A glutamine stands out from a helix of our target, a YutG/PgpA domain-containing protein, and the nanobody we start with gathers two of its loops around it. Every structure and every effect on binding here is a model's prediction, plausible perhaps, but never measured.

Here is the target: MKDKDSMDLLEKTARKWLHERGVEIEDIAQLVMYLQQKYHPDLELKECVYNVERVLTKREVQNAILTGIQLDILAEKKMLEQPLQSIIEVDEGLYGVDEILAFSIVNVYGSIGFTNYGYIDKQKPGILERLNDKSSGACHTFLDDIVGAIAAAASSRLAHRAEHAE

And here is the starting binder: QVQLVESGGGLVQAGGSLRLSCAASGSILSKYLSGWYRQAPGKQRELVAAIFSTGSTEYADSVKGRFTLSRDNAKNTVYLQMNSLKPEDTAVYYCNVHAEKTYWGQGTQVTVSS

We number straight along each chain, without an antibody scheme. That glutamine is the target's Gln30, on a helix with Met33, Tyr34 and Gln37. To one side, the binder's CDR2 meets the target's stretch from Pro125 to Glu129; to the other, CDR3 reaches the target's Glu44.

We begin with Lys101Arg in CDR3, where the lysine only grazes the target's Glu44. The result is predicted to be a much poorer binder than the running best, our starting design. Arginine hardly reaches Glu44 either. Contacts appear elsewhere, but the binder's Thr102 loses its backbone hydrogen bond to Glu44, which may outweigh them.

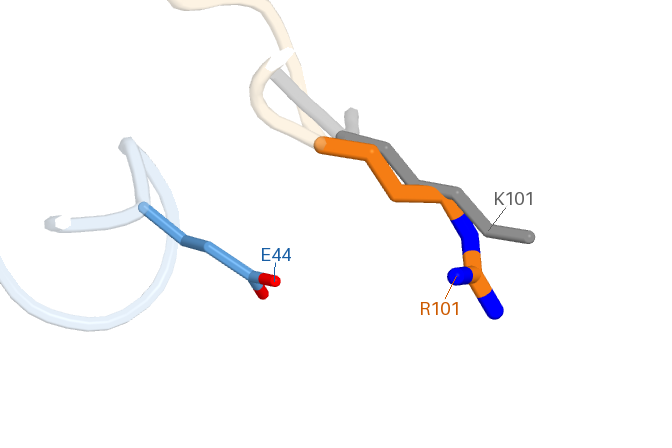
Lys101Arg beside the target's Glu44, with the old side chain in gray, the new one in orange and the target residue in blue. Dashes in these pictures mark polar contacts in a single prediction; some don't hold up in repeat predictions, and the text doesn't count them.

Next door, we try Thr102Leu. This threonine hydrogen-bonds to the target's Glu44 through both backbone and side chain. The edit is predicted to make the binder far less sticky toward the target. No reliable bound arrangement emerges, perhaps because leucine has no hydroxyl to offer the glutamate.

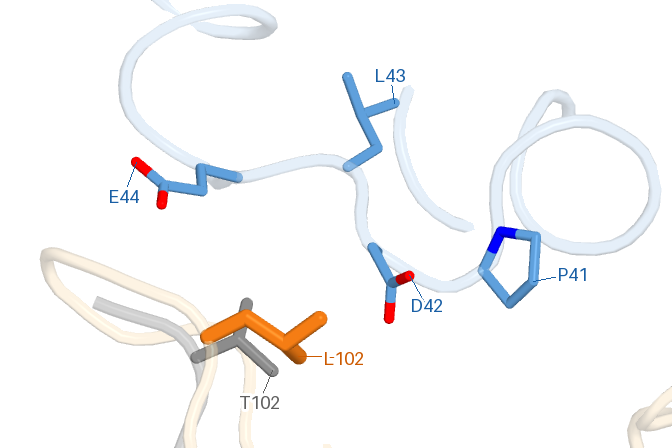
Thr102Leu with the target's Pro41, Asp42, Leu43 and Glu44.

Over in CDR2, Ser53Thr changes a serine whose backbone and side chain hydrogen-bond to the target's Gln30. Upon this edit, the complex is expected to form much less readily. The model cannot place the binder with confidence. Threonine keeps the hydroxyl, so its extra methyl group may crowd a closely fitted spot.

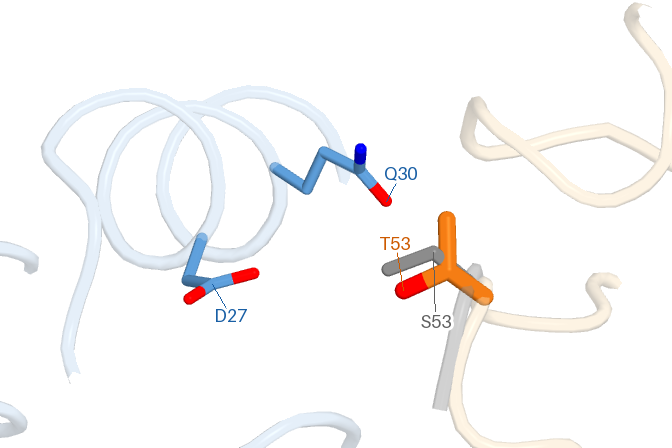
Ser53Thr with the target's Asp27 and Gln30.

Now take Leu33Gln in CDR1, where the leucine rests against the target's Gln30, Met33 and Tyr34. With this edit, the binder's predicted hold loosens sharply. We get no trustworthy pose; presumably a polar amide is a poor substitute for hydrocarbon against methionine and an aromatic ring.

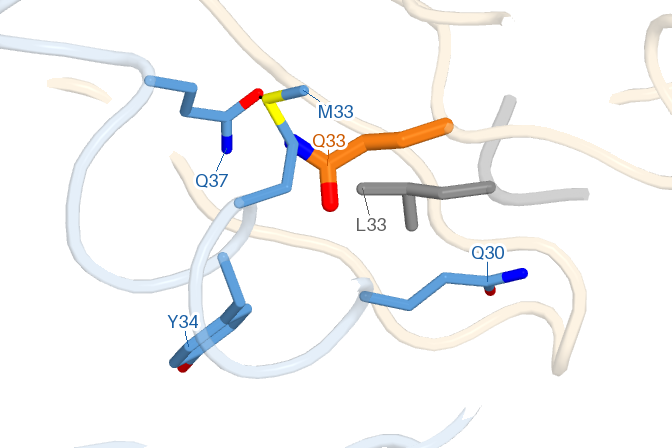
Leu33Gln with the target's Gln30, Met33, Tyr34 and Gln37.

Ser56Pro returns us to CDR2. The serine lies against the target's Gly126 and Glu129, hydrogen-bonding to the glycine's backbone and to the glutamate. This variant is expected to bind far more poorly than the running best. Its placement is uncertain. Proline has neither a hydroxyl nor a backbone NH, and it restricts the loop's shape, any of which could matter.

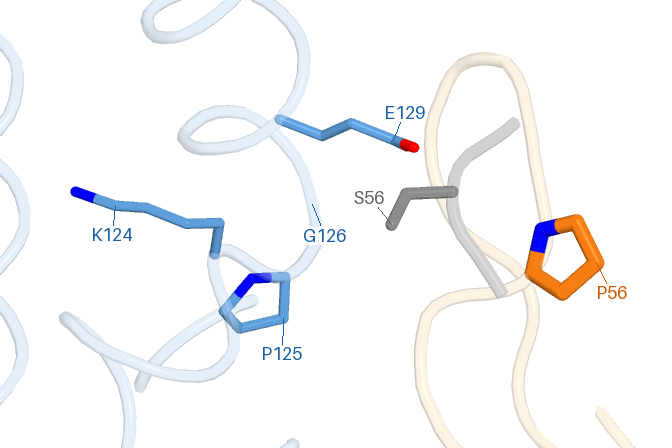
Ser56Pro, laid onto the earlier design's pose, with the target's Lys124, Pro125, Gly126 and Glu129.

A little further along comes Glu58Phe, at a glutamate that leans on the target's Tyr34 and Pro125. As modelled, this renders the binder much less sticky. No convincing complex is found. A ring might seem a natural partner for tyrosine and proline, and the contacts do not explain the result.

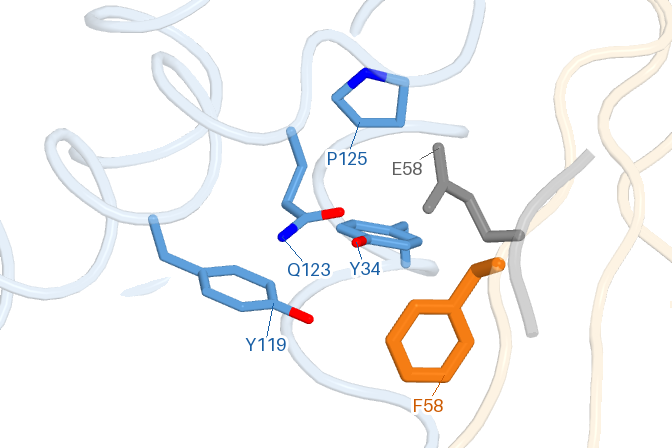
Glu58Phe with the target's Tyr34, Tyr119, Gln123 and Pro125.

Leu33Val revisits the leucine that covers the target's Gln30, Met33 and Tyr34. The complex is predicted to form far less readily. The binder again has no dependable position. Valine is hydrophobic but shorter, which suggests that reach or shape matters here as well as greasiness.

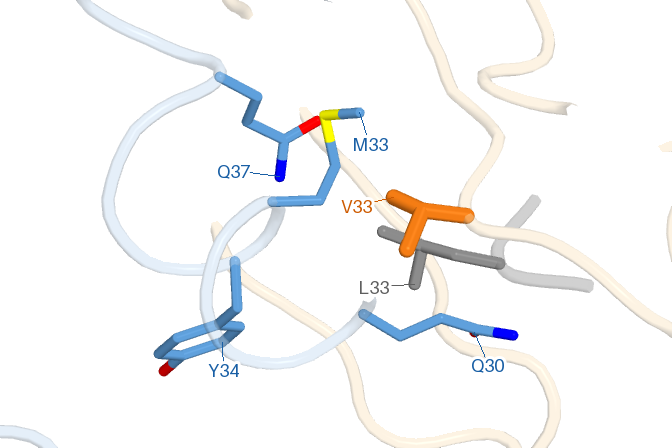
Leu33Val with the target's Gln30, Met33, Tyr34 and Gln37.

The next step is Thr54Trp in CDR2, where the threonine touches the target's Ile127. With it, the modelled hold on the target loosens. The binder shifts, and tryptophan lies against the target's Gln30, Tyr34, Pro125 and Gly126. New contacts form with the target's Gln37 and Pro41, but the binder's Leu33 leaves Gln30 and Tyr34, and its Phe52 leaves Gln30. The big ring seems to find room at its neighbours' expense.

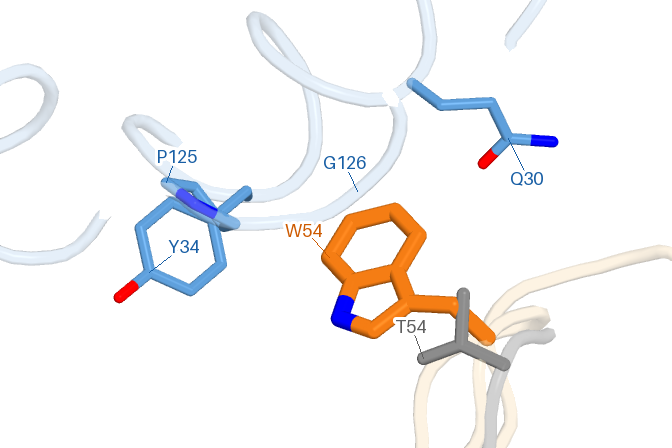
Thr54Trp, with the old binder laid onto the new pose, beside the target's Gln30, Tyr34, Pro125 and Gly126.

In CDR3, Ala99Ser alters an alanine that just brushes the target's Leu45. This is predicted to be a better binder than the running best, so we carry the edit forward. Serine brushes Leu45 just as lightly, leaving the gain unexplained by contacts. A small polar group may simply suit this part of the loop.

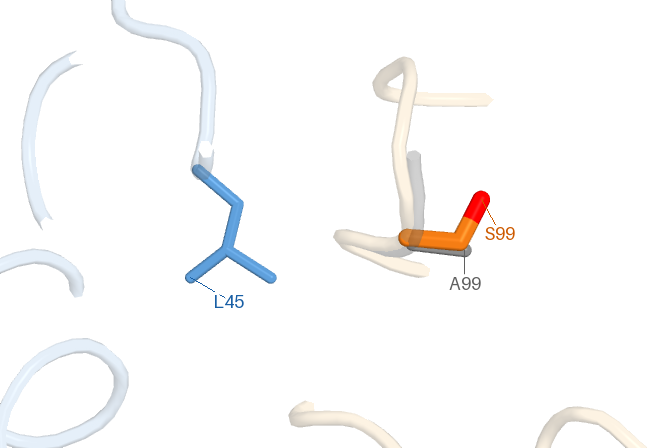
Ala99Ser beside the target's Leu45.

At the same position, Ser99Leu replaces that serine and its faint contact with the target's Leu45. The edit is expected to leave the binder far less sticky, so serine stays. Leucine only skims the target's Leu45 and Lys46, while the binder's Lys101 settles against Glu44. The larger hydrophobic side chain probably finds little to bury itself against.

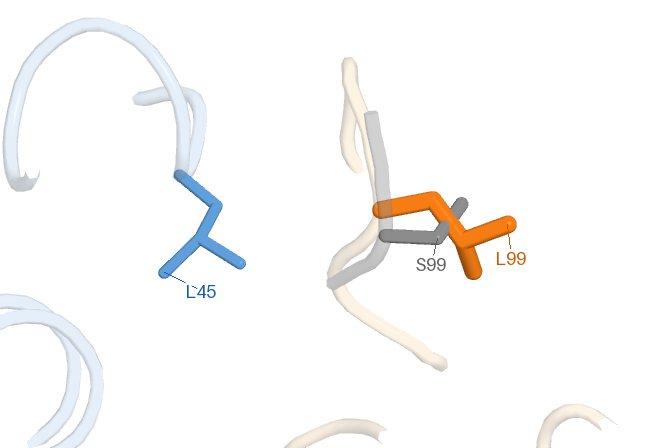
Ser99Leu beside the target's Leu45.

Now consider Thr54Val, at the threonine that touches the target's Ile127. Upon this edit, the complex is predicted to form more readily, and valine joins Ser99 in the running best. It nestles against the target's Gly126 as well as Ile127. Trading a hydroxyl for a methyl preserves the size and branching, and probably makes a better match for a nonpolar patch.

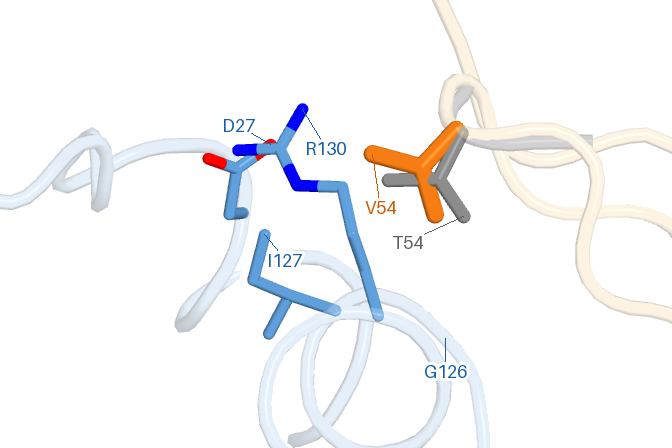
Thr54Val with the target's Asp27, Gly126, Ile127 and Arg130.

Val54Asn then swaps out the valine lying on the target's Gly126 and Ile127. The computed hold loosens greatly, and we keep valine. Asparagine hydrogen-bonds to the backbone of Gly126 but gives up the packing. Further off, the binder's Leu47 loses the target's Tyr34, and its Thr102 exchanges the bonds to Glu44 for a bond to the target's Leu43 backbone. The new polar contacts apparently cannot repay those losses.

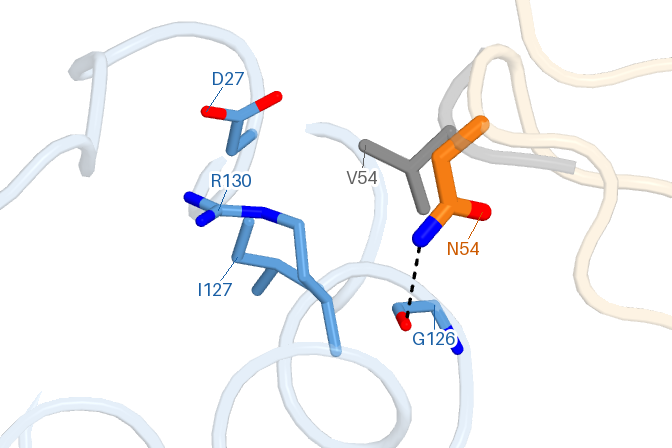
Val54Asn with the target's Asp27, Gly126, Ile127 and Arg130.

His98Phe takes us to a CDR3 histidine that sits against the target's Met33. The variant is predicted to bind better than the running best, and it takes over that role. Phenylalanine keeps the contact with Met33 and also reaches the target's Gln37. A nonpolar ring is a good partner for methionine, and its wider coverage of the helix plausibly helps.

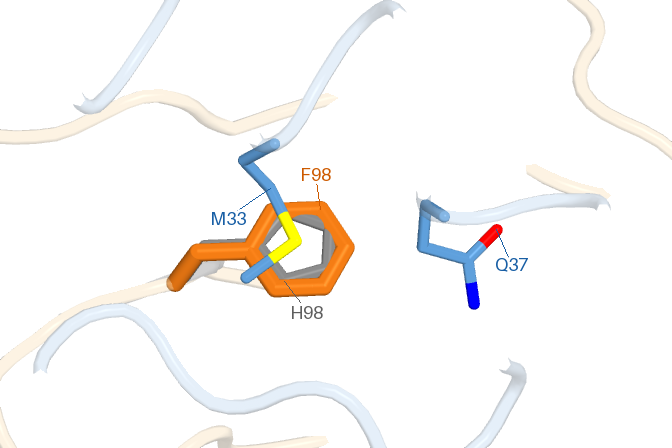
His98Phe with the target's Met33 and Gln37.

On that design we try Thr102Asp, at the threonine hydrogen-bonded to the target's Glu44. The prediction is a much less sticky binder. There is no pose we can trust, but aspartate would remove a hydrogen-bond donor and put a negative charge beside another. Leucine fares badly here too, so the missing hydroxyl may be the common cause.

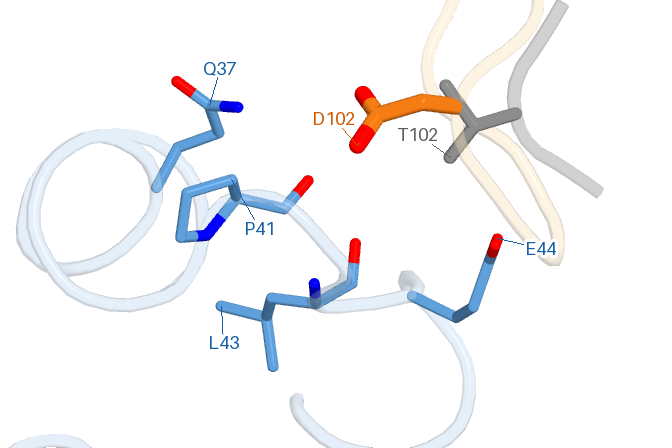
Thr102Asp, laid onto the earlier design's pose, with the target's Gln37, Pro41, Leu43 and Glu44.

Val54Trp changes a valine that, in the running best, touches the target's Gly126, Ile127 and also Arg130. The complex is expected to form much less readily. The model settles on no clear placement. As with the earlier tryptophan, the ring is probably too bulky for this spot.

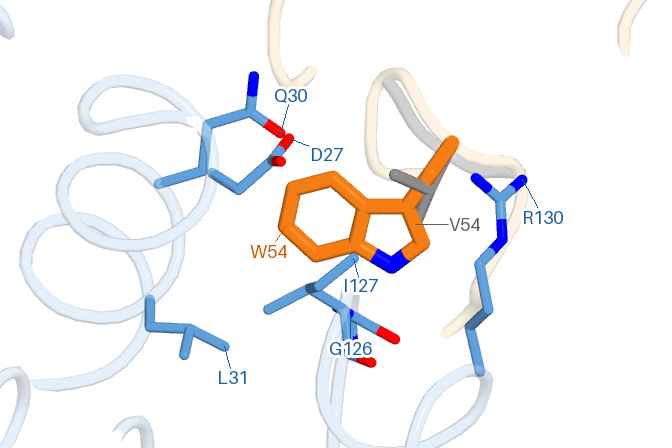
Val54Trp, laid onto the earlier design's pose, with the target's Asp27, Gln30, Leu31, Gly126, Ile127 and Arg130.

Leu33Ile moves a branch within the side chain that spans the target's Gln30, Met33 and Tyr34. With this edit, the predicted hold loosens, so leucine remains. Isoleucine touches only Gln30. The binder also loses the hydrogen bonds from its Lys31 backbone to Gln30 and from its Ser56 to the target's Glu129. Since the size is unchanged, shape is the likely reason.

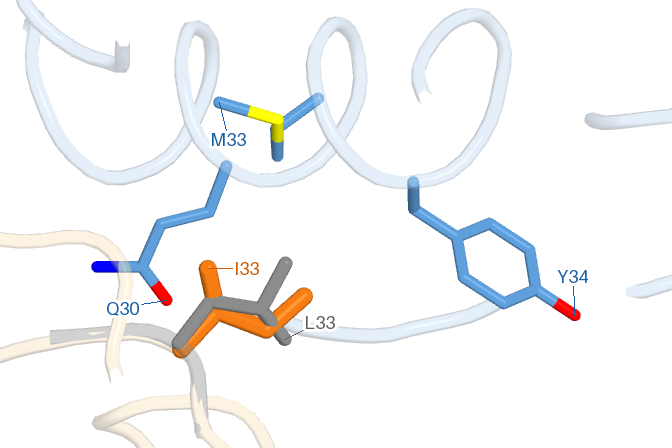
Leu33Ile with the target's Gln30, Met33 and Tyr34.

The best design overall therefore carries Thr54Val, His98Phe and Ala99Ser. It is predicted to bind far better than the start, and its interface is modelled with confidence.

Here is its sequence: QVQLVESGGGLVQAGGSLRLSCAASGSILSKYLSGWYRQAPGKQRELVAAIFSVGSTEYADSVKGRFTLSRDNAKNTVYLQMNSLKPEDTAVYYCNVFSEKTYWGQGTQVTVSS

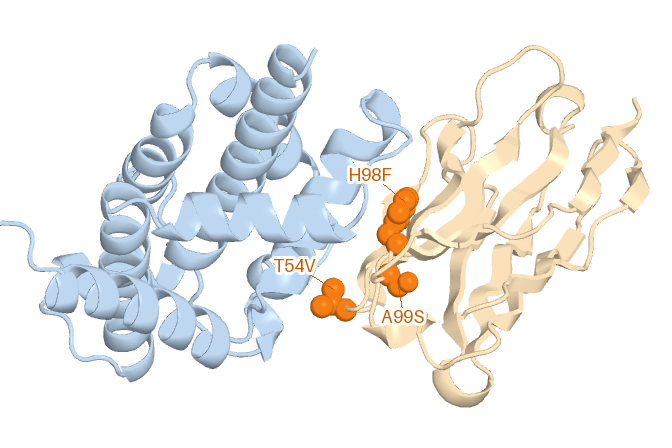
The final complex, with the target in pale blue, the binder in pale orange and the side chains that differ from the start as orange spheres.

So what does this target want? On the helix bearing Gln30, the predictions favor closely fitted nonpolar side chains: leucine in particular at binder position 33, and phenylalanine at 98. The binder's Phe52 bridges that helix and the target's Pro125 and Gly126, while its Tyr32, Tyr37 and Leu47 add further contacts, though no step tests these residues.

Around that core, the predictions favor small hydroxyl-bearing residues on the binder: Ser53 for the target's Gln30, Ser56 for Gly126 and Glu129, and Thr102 for Glu44. They prefer a compact, nonpolar valine at binder position 54 and, for less clear reasons, serine at 99, glutamate at 58 and lysine at 101. They discourage bulk at 54 or 99, a polar amide at 33 or 54, and the loss of those hydrogen-bonding hydroxyls. Even conservative swaps deserve caution, since at 33, 53 and 101 a close chemical relative is enough to weaken predicted binding.